User: The target is a bacterial 4-hydroxybenzoyl-CoA thioesterase.

Target sequence: MLAMRTYEYHHIISFEETNLVGNVYYANHILWQGRCREMFIREYAPDILTELSQDLALITLRVSCEYLAELFAFDQILIRMRLGTIKQNRIPMLFEYWRITQDREELVARGEQEIACMRRQGEKLIPTAIPSSLWTALQPYQIS

Starting binder: GEDRFRILSARLELDVDEDGVTLSFQFNLEKGGDFYQVYFTVKVTSDNTQEFLQDIFEEIIEKFQ

Predicted starting complex, target first:
Amino acid sequence: MLAMRTYEYHHIISFEETNLVGNVYYANHILWQGRCREMFIREYAPDILTELSQDLALITLRVSCEYLAELFAFDQILIRMRLGTIKQNRIPMLFEYWRITQDREELVARGEQEIACMRRQGEKLIPTAIPSSLWTALQPYQIS
Amino acid sequence: GEDRFRILSARLELDVDEDGVTLSFQFNLEKGGDFYQVYFTVKVTSDNTQEFLQDIFEEIIEKFQ
Repeated sequence: MLAMRTYEYHHIISFEETNLVGNVYYANHILWQGRCREMFIREYAPDILTELSQDLALITLRVSCEYLAELFAFDQILIRMRLGTIKQNRIPMLFEYWRITQDREELVARGEQEIACMRRQGEKLIPTAIPSSLWTALQPYQIS
Repeated sequence: GEDRFRILSARLELDVDEDGVTLSFQFNLEKGGDFYQVYFTVKVTSDNTQEFLQDIFEEIIEKFQ
């Protein structure tokens, strides 16, 4: 789990992401993981978006979040996503959530997610290799 | 604060077996220095995971206010 190349996603927390007491709903951290992976795909493997509209499925097998500090509306966060060890058709991702204030960074959460590449065959989902465009986009992020 | 529960961690796993698909949830909570673990599973019957996750988290918070 050494820090390697990371994909960075910046987000400013909106009022809609908080409850009336003022803190961020805990489910949002998990939703932001999905946003990070979707933005990565859109930027570095856009052909995958076409395949997702066809027969490709990226199935979330597991997701977790460890909440270290609470977040509030208008906090600026930086989410750093890095690649774990790819196994066959499974792509694990690791996330660090940093609150950014006046050039300071505070780690406020950690997360993990693992997806599996699948394809539809009739009404079944069948394991498939990581598509070549996605595999190529992931190579700079692999720990050798 | 010290008199309310807070979620320290949440974990969701998708398990596929002979009987179908299940989601396993594990929450670690803290209140006043004491730790609590909540674990449960749900049979998947819907494709809308965003709304489903929101409902689960809200139920946990509500039950451990």

Every structure here, and every gain, loss or lack of effect, is a computed estimate rather than a measurement.

The first variant changes the binder's L to A at position 8, A to G at 10 and F to M at 57. Strand residues L8 and A10 form backbone hydrogen bonds with target Y67 and C65, while helix residue F57 rests against target Y26, A27 and I30. What happens?

Expert: Predicted affinity falls, and no reliable binding arrangement emerges. Glycine may loosen the strand and methionine may cover less hydrophobic surface, but their effects cannot be separated.

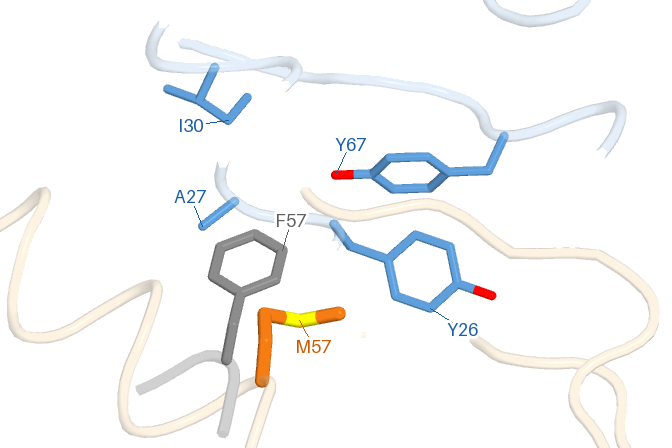
F to M at position 57 near target Y26, A27, I30 and Y67, with the old side chain gray, the new orange and target residues blue. Each close-up shows one of several predicted models, with close polar atoms joined by dashes; the text follows the consensus of the predictions, so the two can differ.

User: Back on the starting design, what about L to Y at position 14 and F to W at 57? L14 touches target L61 and pairs with its backbone; F57 meets the patch around Y26.

Expert: This is predicted to bind worse, with its placement uncertain. The larger rings may crowd the interface.

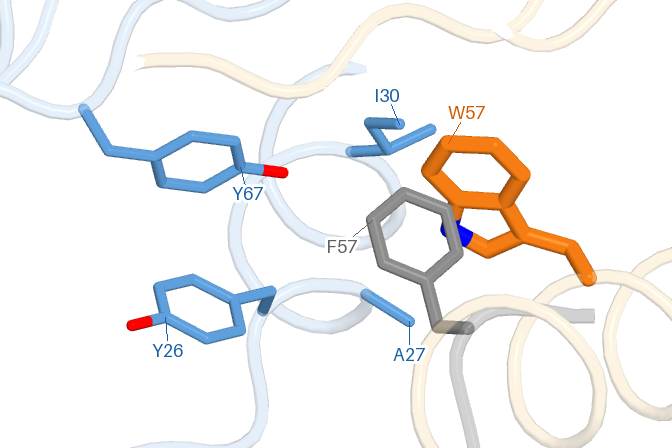
F to W at position 57, overlaid on the earlier pose, with target Y26, A27, I30 and Y67.

User: And R to M at position 4 with A to R at 10? Loop residue R4 has no lasting contact; A10 bonds to target C65.

Expert: The modelled interaction gets weaker, and docking is uncertain. A long, charged arginine probably suits the area near target Y67 poorly.

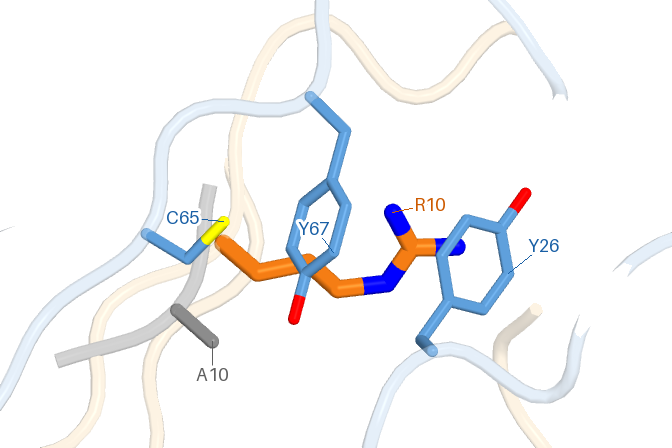
A to R at position 10, overlaid on the earlier pose, with target Y26, C65 and Y67.

User: How about I to S at position 7 and A to G at 10? Strand residue I7 lies against target Y26 and Y67, and A10 pairs with C65.

Expert: Predicted affinity falls, again without a dependable pose. Both changes remove nonpolar surface, which the target's tyrosines likely need. The starting design remains the running best.

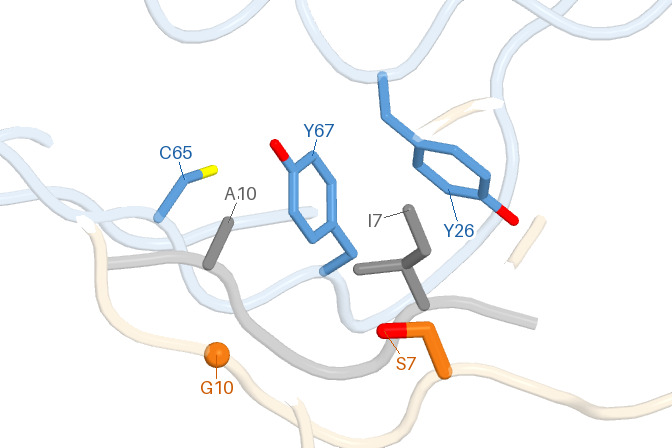
A to G at position 10 and I to S at 7, overlaid on the earlier pose, with target Y26, C65 and Y67.

User: Next come A to V at position 10, L to T at 14 and E to V at 30. A10 and L14 pair with target C65 and L61; E30, on the second strand, has no regular partner.

Expert: The modelled interaction gets stronger, so this becomes the running best. V10 adds contact with target Y67, T14 adds a hydrogen bond to the T60 backbone, and V30 stays clear. Binder I7 gains a backbone bond to Y26 and L53 reaches I30, though E13 leaves R62. Valine and threonine both favor strands, which may help, but no single change can be credited.

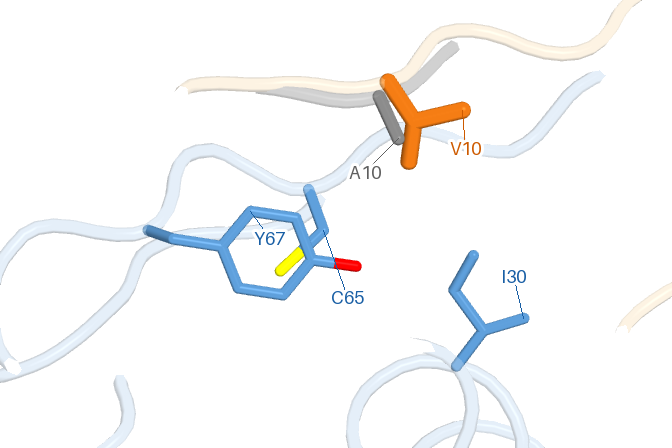
A to V at position 10, with target I30, C65 and Y67.

User: From there, what of S to E at position 9, L to K at 12 and Q to T at 50? S9 touches target E66, L12 touches and pairs with V63, and helix residue Q50 meets L31.

Expert: It is predicted to bind far worse, and cannot be placed reliably. Glutamate could repel target E66, and lysine brings charge beside nonpolar V63.

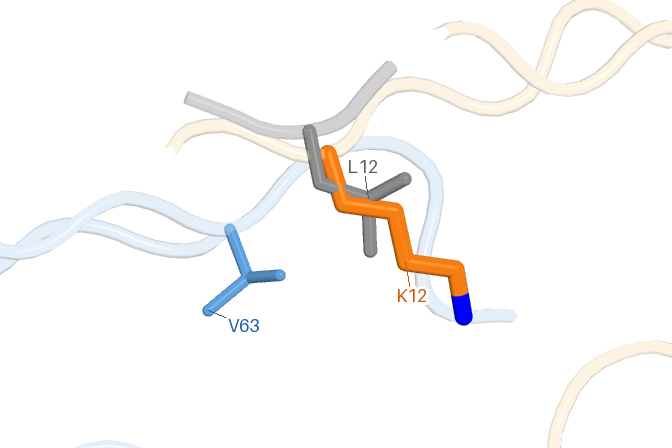
L to K at position 12, with target V63.

User: What about I to E at position 7, S to E at 9 and L to M at 12? The old residues contact the target's two tyrosines, E66 and V63, respectively.

Expert: Predicted affinity falls sharply, with no trustworthy pose. Plausibly, one glutamate spoils the packing against the tyrosines and the other repels E66.

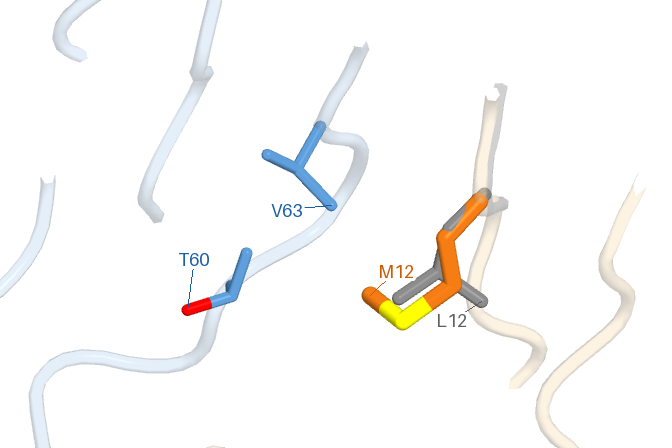
L to M at position 12, with target T60 and V63.

User: Suppose L to M at position 12 comes with Q to S at 65 instead. L12 sits against target V63, while Q65, at the binder's end, makes no consistent contact.

Expert: The modelled interaction gets much stronger, and both changes carry forward. M12 keeps the backbone bond and packing with V63, S65 has no stable partner, and binder D47 gains contact with target I59. These contacts hardly explain so large a gain. They do suggest that methionine was not the previous variant's main problem.

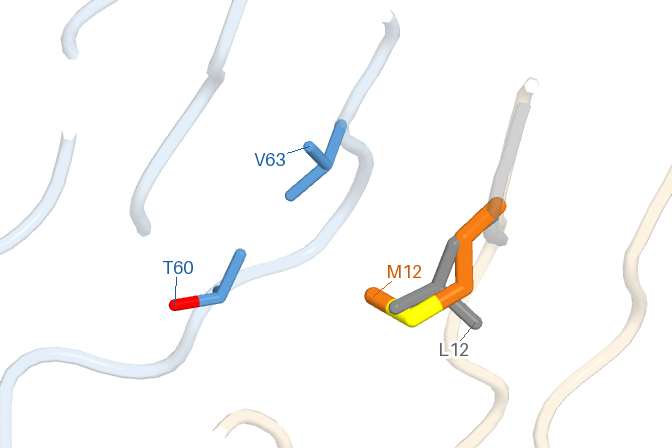
L to M at position 12, beside target T60 and V63.

User: Now take I to L at position 7 and R to E at 11. I7 touches target Y26 and Y67, with a backbone bond to Y26; R11 touches S64.

Expert: The variant is predicted to bind much worse. Both positions keep their packing partners, but the binder shifts and the Y26 bond disappears. Binder D47 loses target I59 and its salt bridge with R120, and Q50 loses L31. Those losses may account for the drop, whichever change causes them.

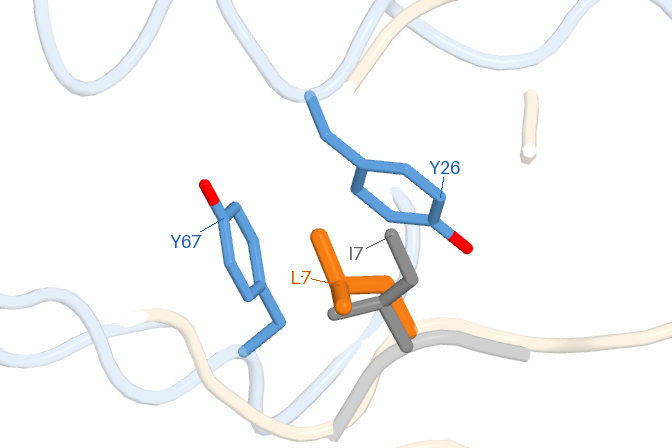
I to L at position 7, with target Y26 and Y67.

User: How do T to I at position 14, T to S at 49 and Q to V at 54 fare? T14 bonds to the target's T60 and L61 backbone, loop residue T49 grazes T60, and helix residue Q54 touches A27.

Expert: Predicted affinity falls. I14 touches T60 and still pairs with L61, but lacks a hydroxyl for the T60 bond. S49 loses contact, and D47 loses I59 and R120. New contacts from binder V54 and E58 to target Y25 apparently fail to compensate.

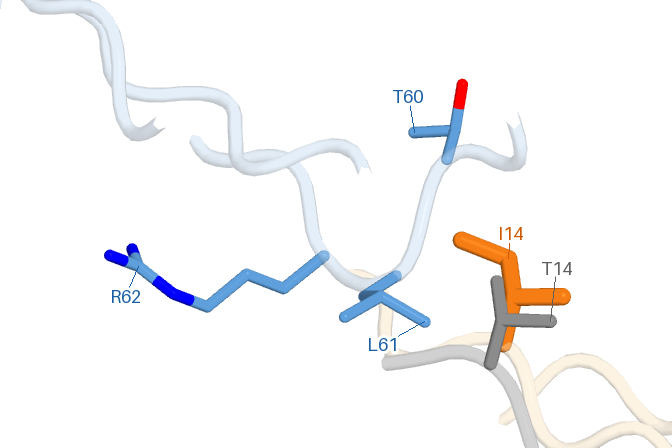
T to I at position 14, with target T60, L61 and R62.

User: And L to R at position 8 with Q to V at 54? L8 pairs with the target's Y67 backbone, and Q54 touches A27.

Expert: The modelled interaction gets far weaker. R8 keeps the backbone bond, but V54 has no lasting contact, and binder D47 and L53 lose I59 and I30. The helix may sit less snugly.

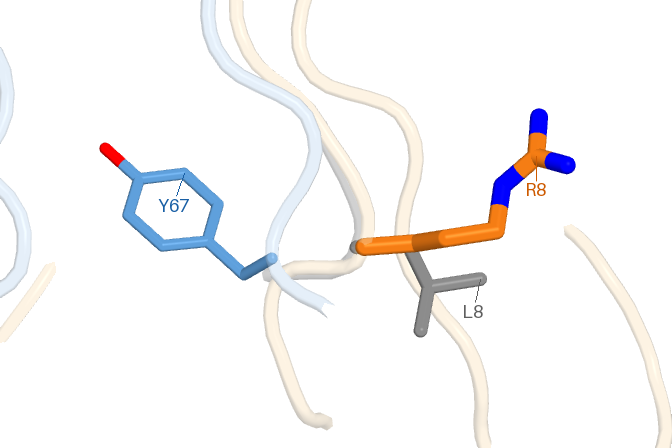
L to R at position 8, with target Y67.

User: Consider V to M at position 10, M to I at 12 and E to K at 13. V10 lies against target C65 and Y67, M12 against V63, and E13 brushes L61 and R62.

Expert: This combination is predicted to bind worse. M10 additionally reaches I30 and S64, but I12 keeps only its backbone bond to V63, and K13 remains marginal. Binder D47 loses I59 and R120, and Q54 loses A27. Branched isoleucine may fit V63 less well than methionine.

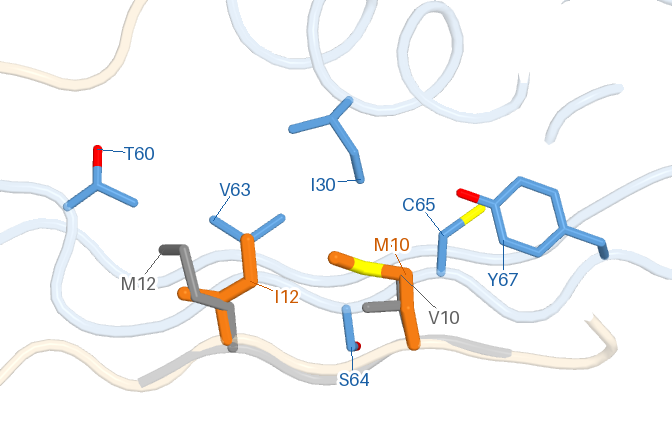
V to M at position 10 and M to I at 12, with target I30, T60, V63, S64, C65 and Y67.

User: What about R to W at position 6, I to L at 7 and M to F at 12? R6 grazes target Y26, I7 contacts both tyrosines, and M12 meets V63.

Expert: Predicted affinity falls steeply, leaving no credible docking. A rigid ring may be too bulky beside V63, though the other changes could contribute.

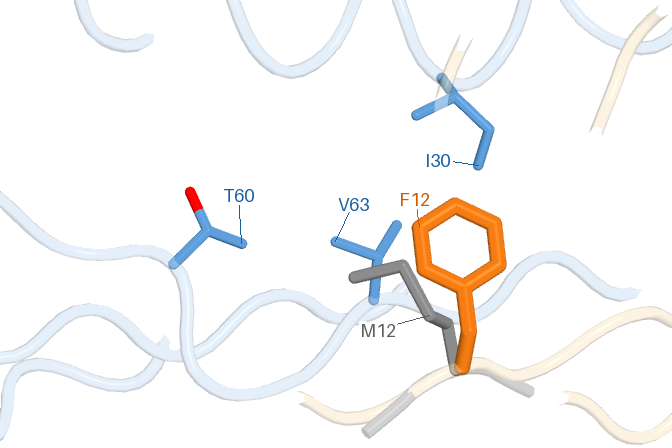
M to F at position 12, with target I30, T60 and V63.

User: Then V to A at position 10, D to E at 47 and Q to T at 54? V10 touches target C65 and Y67. Loop residue D47 touches I59 and L125 and salt-bridges R120, while Q54 touches A27.

Expert: The modelled interaction gets much weaker. A10 retains only its backbone bond, E47 only the salt bridge, and T54 merely skims A27 and L31. Binder S9 also loses E66. Reduced packing is the likely cost.

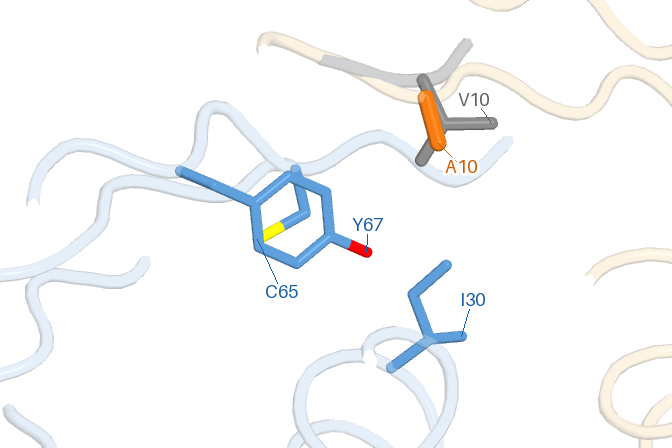
V to A at position 10, with target I30, C65 and Y67.

User: How about L to Y at position 8, V to F at 10 and R to S at 11? L8 pairs with target Y67, V10 rests on C65 and Y67, and R11 on S64.

Expert: Here the binder is predicted to bind worse. The backbone bonds and S64 contact survive, but F10 leans on I30 instead of C65 and Y67. Binder D47 and Q54 lose I59 and A27. The ring may exceed the space valine fills.

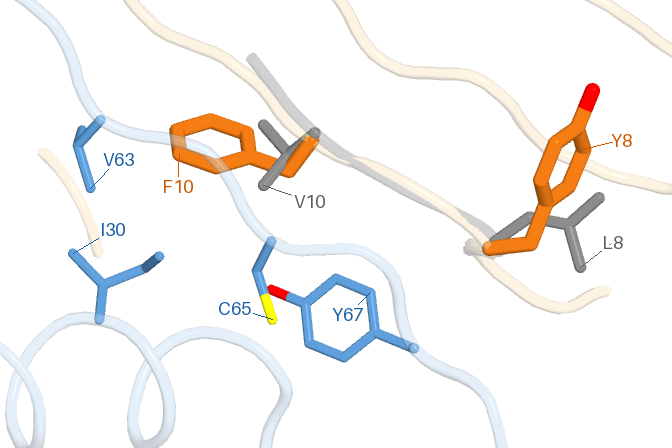
V to F at position 10 and L to Y at 8, with target I30, V63, C65 and Y67.

User: And R to L at position 6 with Q to T at 54? R6 brushes target Y26, and Q54 touches A27.

Expert: Predicted affinity falls a long way. L6 only grazes target E70, T54 loses contact, and the binder moves. Its R4 reaches V21, but I7 loses the Y26 bond, D47 loses I59 and Q50 loses L31. Every variant replacing Q54 does worse, suggesting it helps seat the helix, though none changes it alone.

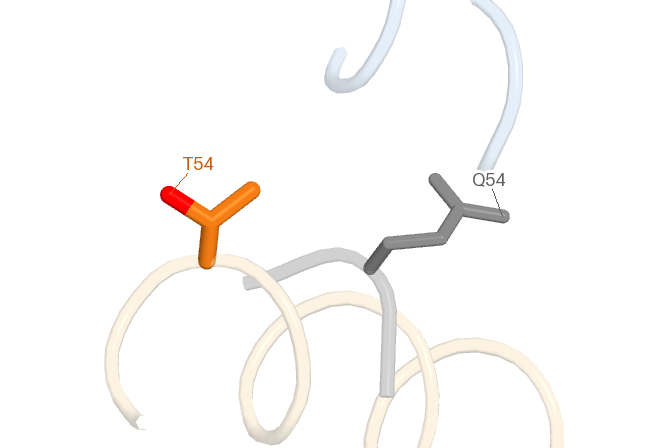
Q to T at position 54, with the old binder overlaid on the new pose and no target residue near enough to draw.

User: What about I to L at position 7, E to L at 58 and E to N at 62? I7 contacts both target tyrosines and bonds to Y26; helix residues E58 and E62 have no lasting partners.

Expert: The modelled interaction gets stronger, making this the running best. The binder shifts, with L58 against target A27 and I30. N62 touches Y25 and A27 and hydrogen-bonds to the Y26 and A27 backbone. Binder E13, I61 and S65 gain R62, A27 and N19, respectively. L7 keeps both tyrosines but not the Y26 bond, T14 loses its T60 bond, and D47 loses I59 and R120. Since L7 also appears in losing variants, the new helix contacts are the likelier benefit.

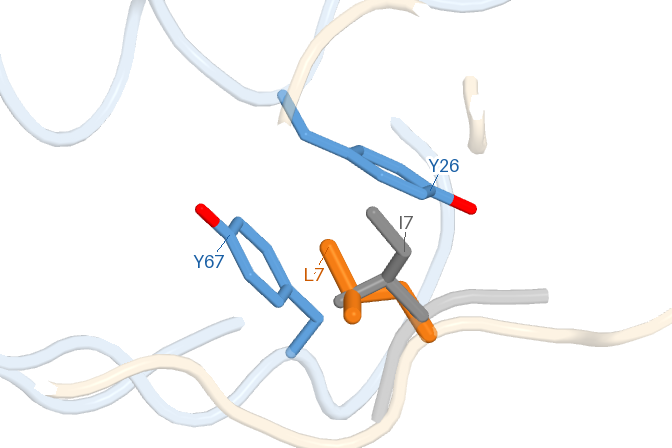
I to L at position 7, beside target Y26 and Y67.

User: Which design is best overall, and what does this target want?

Expert: That last variant, which is predicted to bind far better than the start, with a confidently modelled interface: GEDRFRLLSVRMETDVDEDGVTLSFQFNLVKGGDFYQVYFTVKVTSDNTQEFLQDIFLEIINKFS

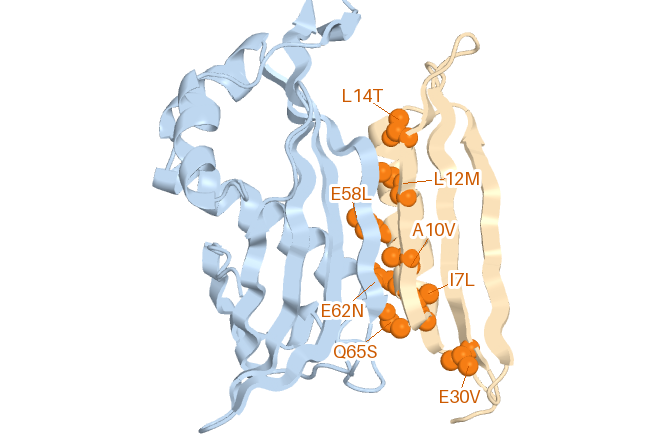
The final complex, with the target pale blue, the binder pale orange and side chains differing from the start as orange spheres.

The predictions favor a binder strand whose positions 8, 10, 12 and 14 pair with the backbone of target Y67, C65, V63 and L61. Along it, they favor leucine or isoleucine at 7 against the tyrosines, compact valine at 10, flexible methionine at 12 and threonine at 14.

On the binder's helix, they favor nonpolar L58 and I61 over the target's Y26, A27 and I30 patch, with N62 and the adjoining S65 hydrogen-bonding to exposed backbone nearby.

They disfavor charge at 7, 10 or 12, glutamate at 9 beside target E66, glycine at 10, aromatic rings at 10, 12 or 14, and replacing Q54 or F57. Because every variant combines changes, each preference remains an inference.